The starting design is a 70-residue minibinder that lays two helices against a bacterial family 2 glycosyl transferase. Nothing here is measured in a lab: every structure and every effect is a computational prediction.

Target sequence: MTAPDISIVIPVYNEEAILHAAVVDLRERLSPLDWRYEIVLAENGSRDATARIASDLAAKYPEVRTFSTGSPNYGAALRQGIEQARGAIVICEEIDLCDTEFHQRAVQLLAEGELEMVIGSKLIDGAQDERPWARHAASQLYNGLLRVTLGFRGTDTHGLKAFLRRPLSPVVDACVVDRDVFASELVIRAYRADLRIREIPVRVLEKRRPSINLTRRVPHVLRNLARLTWAIRVRG

Starting design: GYYEELIEGLQENFSIIKNNIQEIIDLIEDGSSTIEDLEEAFFVLGRSIDSMNWIIELIIRQVERERAQQ

Predicted complex (target, then binder):
């Protein structure tokens, strides 16, 4: 079987209510693009039917693969999905977000040979974020902390990402924080390694209300930000 | 096809919503459950309903596309 050109990595946790339809919709949106792609469902310790549904989808669709990490850990799921990805281009996607305009634009930019990573930013001109009260303010504060502590020059570390797998492999290997901030560590380390990165504006409309777990994870995110600062500044 | 696959997803989602409602009923009847347990169960139901609405929207858009082609 020929290796895919594009790997779409999607961490999933307790998503039984939407996973089937979300994968069906994604496949339909990708169909006219005539891409050789795979979808890697990185299941991470779900307590509901998510793992069964992911397995059923992998059995039904040849471009769908899945694995389970065995315990709830978004960062570990994302990292392992990236490490198992077979495509020359890796796209990190969230099941709640379905922006194939980003997929198309990012793949085009990476194929031009000038960039190694493209980030969809909700925080630059042309971006749209329909829920400004919590997410915009929190993102601006978080970015300010990253600028002060780590010299981060980007605007968004949690957005959609697409990158060339081979150039990013050393960056992924260097990441030490596997919890909620792995995605941020990846982006920050990519910038610090002087990779050619571009942010493009995205329009992100969440399919559902935010999880209760988002607000209860704030103390863990702040702790892991401290660990990230220590890891990058002390351990290199 | 896509249409049948979306209908399958909606049917699975409906079954999940029924289970979410049953869990709420069970928690109400369980004297040892906490208010926090109940709040979480209603939140899960709410997310399942949001998912249902999204799937219905996809189906409606597909019907509209097919009728516009006629």
């Amino acid at each position: 079987m020929t290796a895919p050109d594009i790997s779409i990595v999607i961490p999933v946790y307790n998503e039984e209510a939407i996973l089937h339809a979300a994968v069906v919709d994604l496949r339909e949106r990708l169909s006219p693009l005539d891409w050789r792609y795979e979808i890697v469902l990185a299941e991470n310790g779900s307590r509901d039917a998510t793992a069964r549904i992911a397995s059923d989808l992998a059995a039904k669709y040849p471009e769908v693969r899945t694995f389970s990490t065995g315990s709830p850990n978004y960062g570990a799921a994302l990292r392992q999905g990236i490490e198992q990805a077979r495509g020359a281009i890796v796209i990190c996607e969230e099941i709640d977000l379905c922006d194939t305009e980003f997929h198309q634009r990012a793949v085009q930019l990476l194929a031009e040979g000038e960039l190694e990573m493209v980030i969809g930013s909700k925080l630059i001109d042309g971006a749209q974020d329909e829920r400004p009260w919590a997410r915009h303010a929190a993102s601006q504060l978080y970015n300010g902390l990253l600028r002060v502590t780590l010299g981060f020059r980007g605007t968004d570390t949690h957005g959609l990402k697409a990158f060339l797998r081979r150039p990013l492999s050393p960056v992924v290997d260097a990441c030490v924080v596997d919890r909620d901030v792995f995605a941020s560590e990846l982006v920050i380390r990519a910038y610090r390694a002087d990779l050619r990165i571009r942010e493009i504006p995205v329009r992100v409309l969440e399919k559902r209300r935010p999880s209760i777990n988002l607000t209860r994870r704030v103390p863990h995110v702040l702790r892991n930000l401290a660990r990230l600062t220590w890891a990058i500044r002390v351990r290199g | 096809g896509y249409y049948e696959e979306l209908i399958e997803g909606l049917q699975e989602n409906f079954s999940i919503i029924k289970n979410n409602i049953q869990e709420i009923i069970d928690l109400i009847e369980d004297g040892s459950s906490t208010i926090e347990d109940l709040e979480e169960a209603f939140f899960v139901l709410g997310r399942s309903i949001d998912s249902m609405n999204w799937i219905i929207e996809l189906i409606i858009r597909q019907v509209e596309r097919e009728r516009a082609q006629q």

On the binder's first helix, Tyr2, Glu5 and Leu6 gather around target Val24, and Tyr2 hydrogen-bonds to target Asp25. Binder Glu8 and Glu12 form salt bridges with target Lys60 and Arg52, respectively. On the second helix, Trp54 lies across target Ile18, Ala21, Ala22, Asp25 and Lys207, while Asp50 holds a target loop at Arg208 and Arg209.

Each design is built on and compared with the template, meaning the best design so far, initially the starting sequence.

## Design 1: Y2R + V44K + S51A

With Y2R + V44K + S51A, the modelled interaction gets weaker. Binder Arg2 still rests against target Glu28 but loses the tyrosine's contacts with Val24 and Asp25. On the second helix, Ala51 has no hydroxyl to continue the serine's hydrogen bond to target Arg208, and Lys44 only grazes target Glu16. The lost contacts may explain the result, though no single replacement can be blamed.

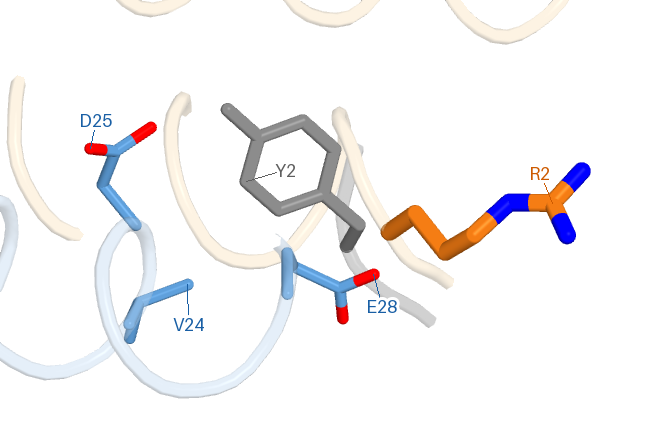
Y2R is shown with the old side chain in gray, the new one in orange, and target Val24, Asp25 and Glu28 in blue. These views use one predicted model apiece and draw its polar contacts as dashes; the discussion ignores those that don't recur across predictions.

## Design 2: Y2R + S51A + W54Y

Y2R + S51A + W54Y is expected to reduce affinity. Binder Arg2 forms a salt bridge with target Glu28 but sits near the like-charged Arg27, and the hydrogen bonds from binder positions 2 and 51 are again missing. The smaller ring of Tyr54 keeps target Ile18 and Lys207 and reaches Asp96, while giving up Ala21, Ala22 and Asp25. Poorer coverage of that target helix plausibly contributes.

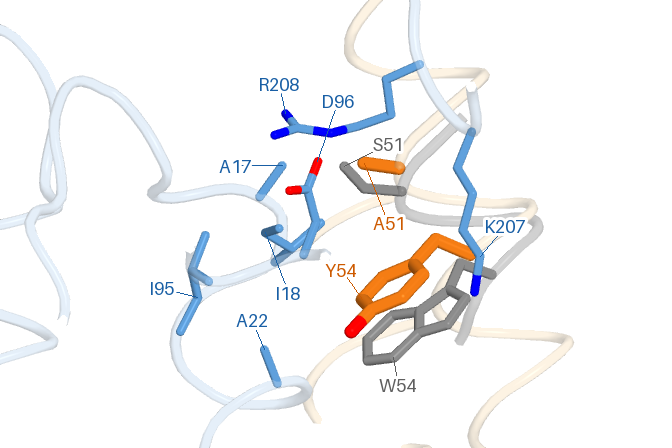
W54Y and S51A appear with target residues including Ala17, Ile18, Ala22, Asp96, Lys207 and Arg208.

## Design 3: Y2D + E8Q

The pair Y2D + E8Q is predicted to be strongly deleterious. The binder cannot be placed reliably, so its new contacts are unknown. On chemical grounds, Asp2 would bring a negative charge toward target Asp25 and Glu28, and neutral Gln8 could not keep the salt bridge to target Lys60.

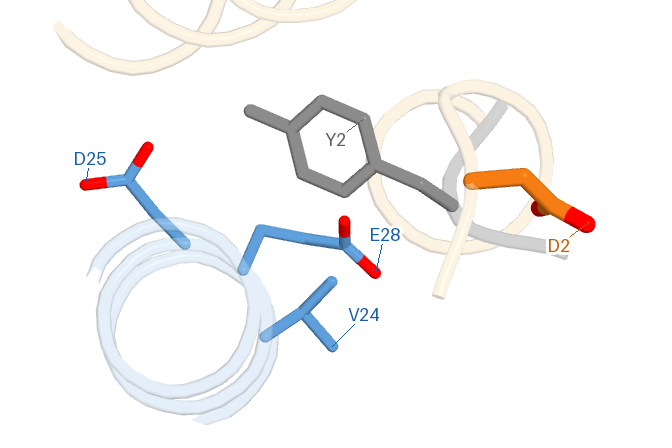
Y2D is drawn with target Val24, Asp25 and Glu28.

## Design 4: Y2R + R47K + R65K

The design carrying Y2R + R47K + R65K is expected to be a far weaker binder. Its position on the target is too uncertain for contacts to explain the drop. In the template, Tyr2 packs against the target helix, Arg47 pairs with target Glu15, and Arg65 has no stable partner. Both lysines preserve charge, but their effects cannot be separated from the loss of the tyrosine.

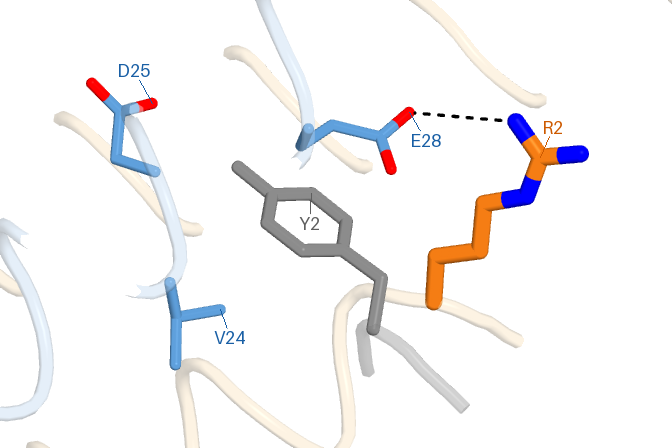
Y2R is seen with target Val24, Asp25 and Glu28.

## Design 5: E12I

E12I is predicted to stabilize the complex. This first-helix position gives up its salt bridge to target Arg52 and its contact with Ile53, and the isoleucine settles against target His20. Binder Glu8 now also leans on His20, and Glu5 gains a backbone hydrogen bond with it. Nonpolar packing on the histidine ring seems to be worth more than the original ion pair. This design becomes the template.

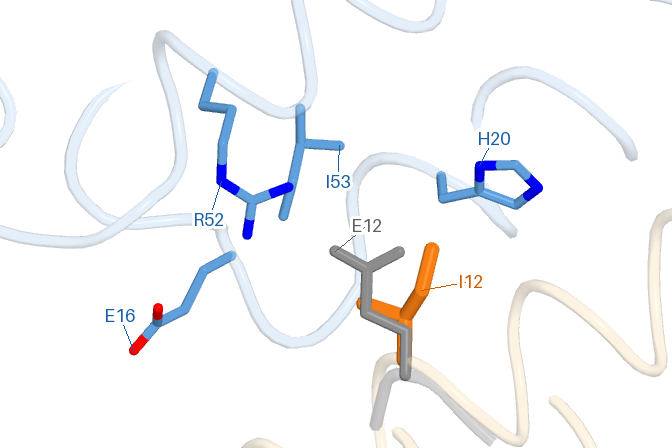
E12I is shown among target Glu16, His20, Arg52 and Ile53.

## Design 6: R47F

The modelled interaction gets weaker with R47F. In the current template, Arg47 on the second helix runs along target Arg208, Arg209 and Ser211 and hydrogen-bonds to the Arg209 backbone. Phenylalanine retains only the Arg208 contact, and binder Asp50 loses its salt bridge to Arg209. A long hydrogen-bond donor apparently suits this loop despite the positive charge nearby.

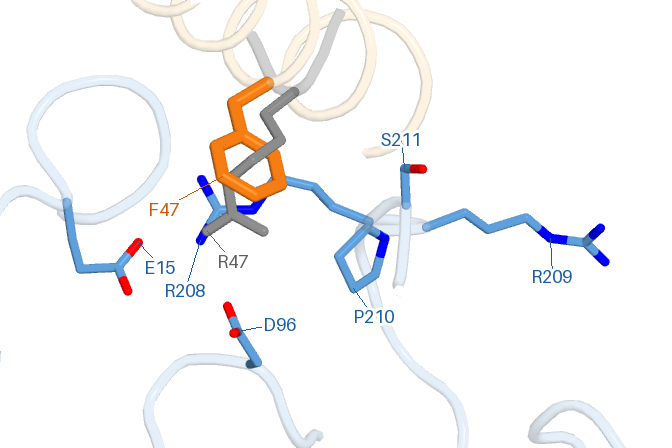
R47F appears with target Glu15, Asp96 and the loop from Arg208 to Ser211.

## Design 7: W54D

W54D is predicted to destabilize the complex. The tryptophan's broad footprint, from target Ile18 to Asp25 and across to Lys207, gives way to a contact with target Leu97. The binder shifts, separating its Phe43 from target Ser211 and its Asp50 from target Arg208. The large ring probably seats the second helix in a way that a short, charged side chain cannot.

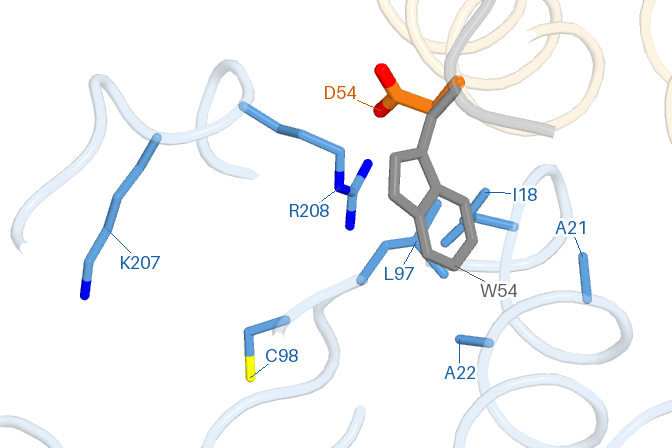
W54D is drawn with target residues including Ile18, Ala21, Ala22, Leu97 and Lys207.

## Design 8: Y2F + I12L

Together, Y2F + I12L are expected to reduce affinity. Binder Phe2 preserves the packing on target Val24 and Glu28 but lacks the hydroxyl that bonds to Asp25. Leu12 keeps target His20 and adds Ile53. The missing hydrogen bond is the most visible cost, although the altered shape at position 12 may also matter.

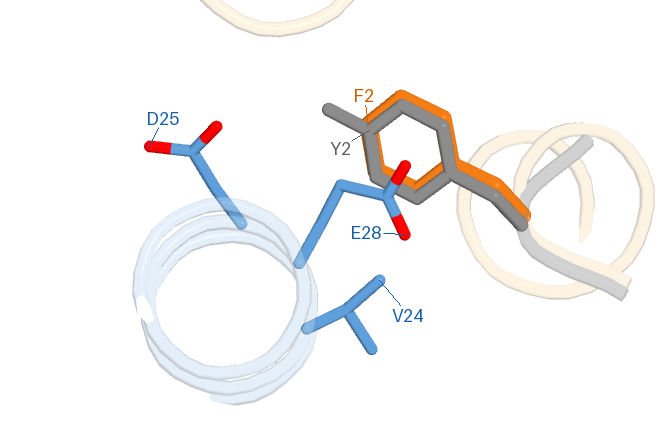
Y2F is shown beside target Val24, Asp25 and Glu28.

## Design 9: Y2N + I12H + I55Q

With Y2N + I12H + I55Q, the modelled interaction gets much weaker. Binder Asn2 hydrogen-bonds to target Glu28 but leaves Val24 and Asp25, while His12 leaves target His20 and just brushes Glu16. On the second helix, Gln55 trades packing on target Ala21 for a hydrogen bond to the Ala17 backbone. The new polar contacts appear to be poor compensation for so much lost nonpolar packing.

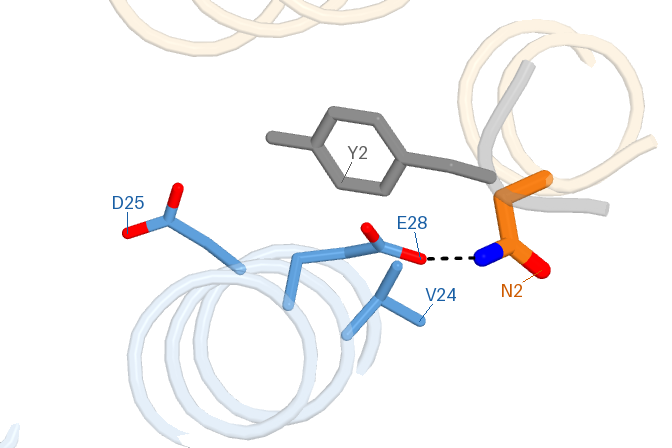
Y2N appears with target Val24, Asp25 and Glu28.

## Design 10: I12E + F14L

I12E + F14L is predicted to be deleterious. The restored Glu12 hardly reaches target Ile53, and target His20 loses its contacts with binder positions 5, 8 and 12. Position 14 has no lasting target contact as either residue. Since this reverses design 5, the loss of Ile12 is the likelier cause.

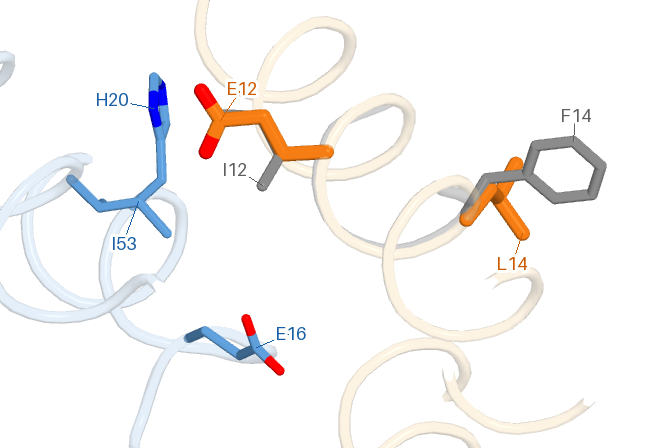
I12E and F14L are drawn with target Glu16, His20 and Ile53.

## Design 11: I12E + G46E

Combining I12E + G46E is expected to reduce affinity sharply. Binder Glu12 regains its salt bridge to target Arg52, and Glu46 on the second helix forms another with target Arg209, which the glycine only skimmed. However, the contacts around target His20 disappear again. That probably accounts for part of the loss, but the contacts do not explain why it is so large.

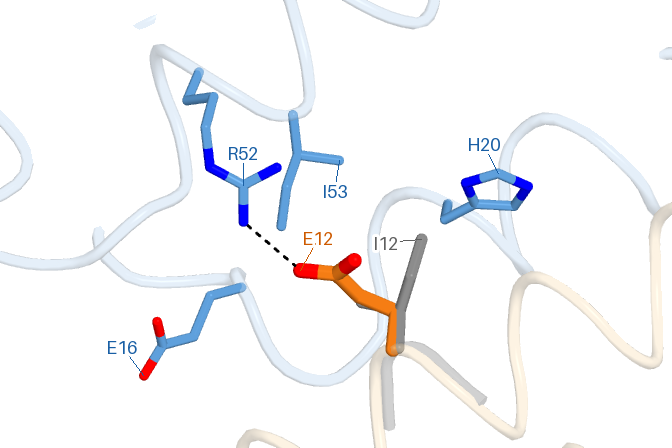
I12E is seen among target Glu16, His20, Arg52 and Ile53.

## Design 12: I16V + S51T

With I16V + S51T, the modelled interaction gets stronger. Binder Val16 covers target Glu16 and Ala17 as isoleucine did, while Thr51 keeps target Ile18 but drops Ala17 and Arg208. Elsewhere, binder Glu5 gains a hydrogen bond to target His20 and a salt bridge to Lys60, at the expense of packing on Tyr61. Neither replaced residue gains a partner, so the benefit may be indirect. Both replacements enter the template.

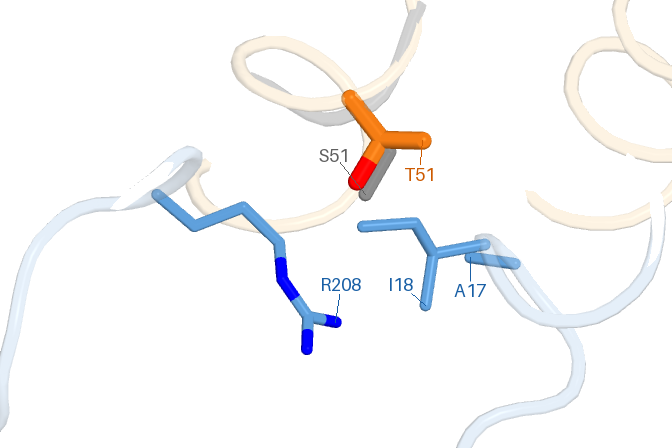
S51T is shown with target Ala17, Ile18 and Arg208.

## Design 13: E5R + V16F

E5R + V16F is predicted to destabilize the complex severely. Binder Arg5 stays against target Val24, but the former salt bridge with target Lys60 becomes a meeting of two positive charges. The bulky Phe16 leaves target Ala17 and extends to Ala49 and Ile53, and binder Glu8 comes off target His20. Charge repulsion and added bulk could both contribute.

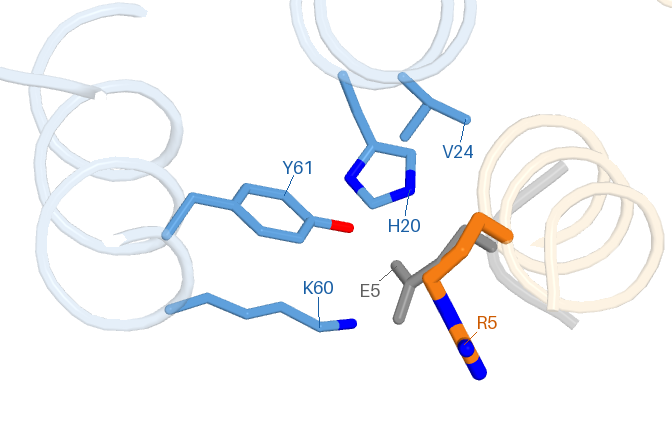
E5R appears among target His20, Val24, Lys60 and Tyr61.

## Design 14: Y3L + F14L + T51S

The design with Y3L + F14L + T51S is expected to be a stronger binder. Ser51 touches target Ala17 as well as Ile18, and binder Leu6 returns to target Val24, though Glu5 loses a hydrogen bond to target His20. Positions 3 and 14 make no stable target contact before or after, so any effect of the leucines may act through the binder's own fold. The credit cannot be divided, and all three replacements pass into the template.

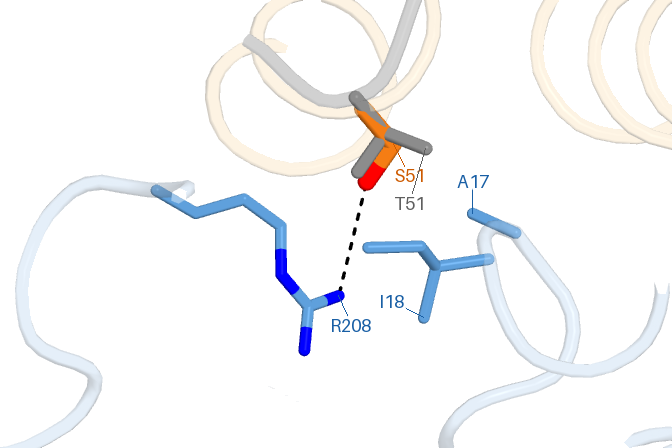
T51S is drawn beside target Ala17, Ile18 and Arg208.

## Design 15: G9A + S32D + E40D

G9A + S32D + E40D is predicted to be roughly neutral. On the first helix, the methyl group of Ala9 meets target His20 and Ala21, which glycine scarcely reached. Binder positions 32, in the loop, and 40, on the second helix, remain without stable target partners. There seems to be room for alanine at position 9, but the combination brings no clear gain and the template stays.

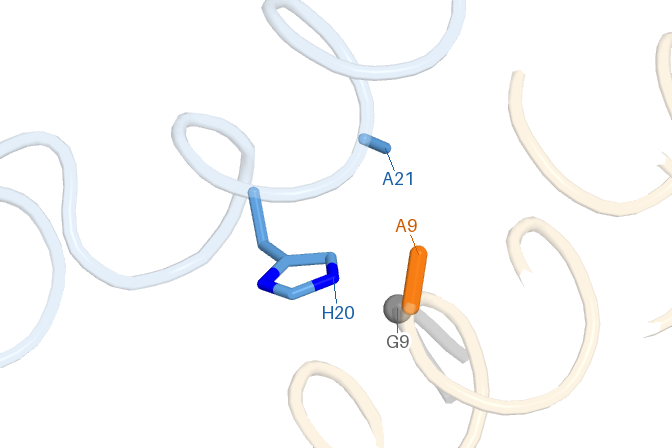
G9A is shown with target His20 and Ala21.

## Design 16: S15G + G46D + R61E

The modelled interaction is about unchanged by S15G + G46D + R61E. Binder Asp46 gains a salt bridge to target Arg209, while its neighbour Arg47 loses the hydrogen bond to that residue's backbone, so the two effects may cancel. Binder positions 15 and 61 do not engage the target in either form. None of these replacements is kept.

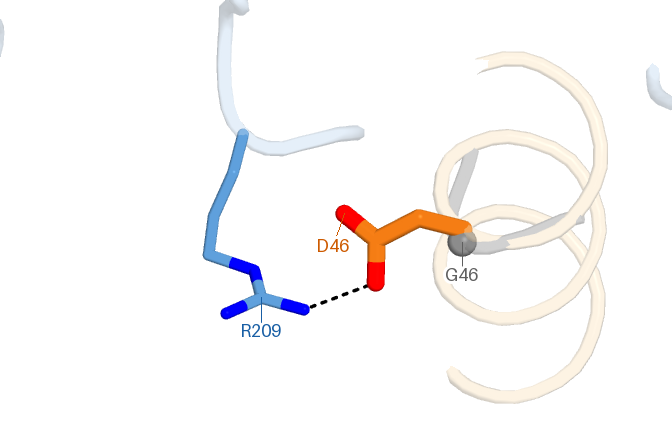
G46D appears next to target Arg209.

## Design 17: I12A

I12A is expected to reduce affinity. Binder Ala12 falls short of target His20, and binder Glu8 also loses its packing there. Alanine is nonpolar and favors helices, so the result suggests that isoleucine does more than remove the original glutamate's charge: its size matters too.

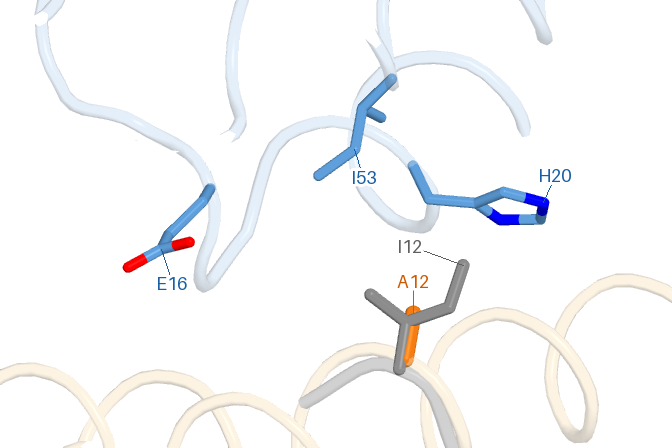
I12A is drawn with target Glu16, His20 and Ile53.

## Design 18: N53K

N53K is predicted to be essentially neutral. Although it sits beside Trp54 on the binder's second helix, position 53 makes no persistent target contact as asparagine or lysine, which probably explains its tolerance. The template is unchanged.

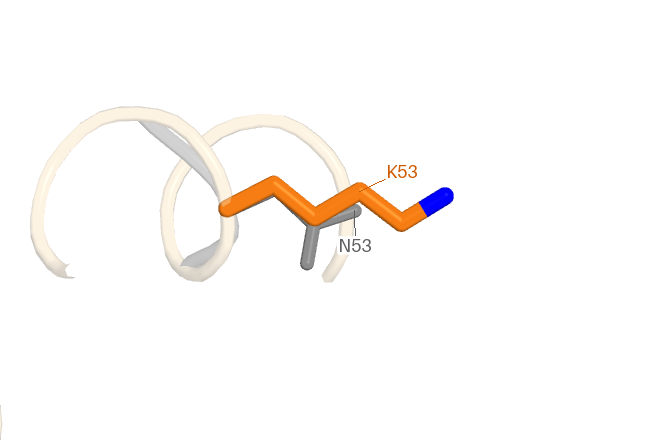
N53K is shown with no target residue close enough to draw.

## The final design and what the target favors

The best design overall is design 14, which differs from the start by Y3L + E12I + F14L + I16V. It is expected to be a far stronger binder than the starting design, and its interface is predicted with confidence.

Final sequence: GYLEELIEGLQINLSVIKNNIQEIIDLIEDGSSTIEDLEEAFFVLGRSIDSMNWIIELIIRQVERERAQQ

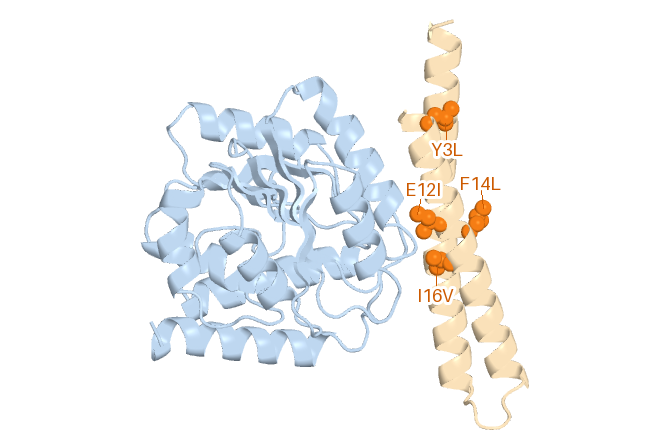
The whole final complex has the target in pale blue, the binder in pale orange, and the side chains that differ from the start as orange spheres.

On the binder's first helix, the predictions favor tyrosine at position 2, with its ring on target Val24 and Glu28 and a hydrogen bond to Asp25. Every design replacing it fares worse, though each carries other replacements too. Position 12 prefers a nonpolar side chain that reaches target His20, with isoleucine ahead of glutamate and alanine. The best design also has glutamates at 5 and 8 near target Lys60, Asn13 bonded to the target Ala17 backbone, and a compact valine at 16.

On the second helix, the predictions favor a broad aromatic residue, Trp54, over target Ile18, Ala21 and Ala22, with nonpolar Ile55 and Leu58 alongside. Binder Arg47 and Asp50 supply hydrogen bonds and charge pairing around the target's Arg209 loop, and position 51 accommodates a small hydroxyl-bearing residue.

The predictions argue against shrinking binder positions 12 or 54, placing phenylalanine at 47, or combining a positive charge at 5 with bulk at 16. An added salt bridge is no assurance of improvement, particularly when it costs packing against the target helix that carries His20, Ala21 and Val24.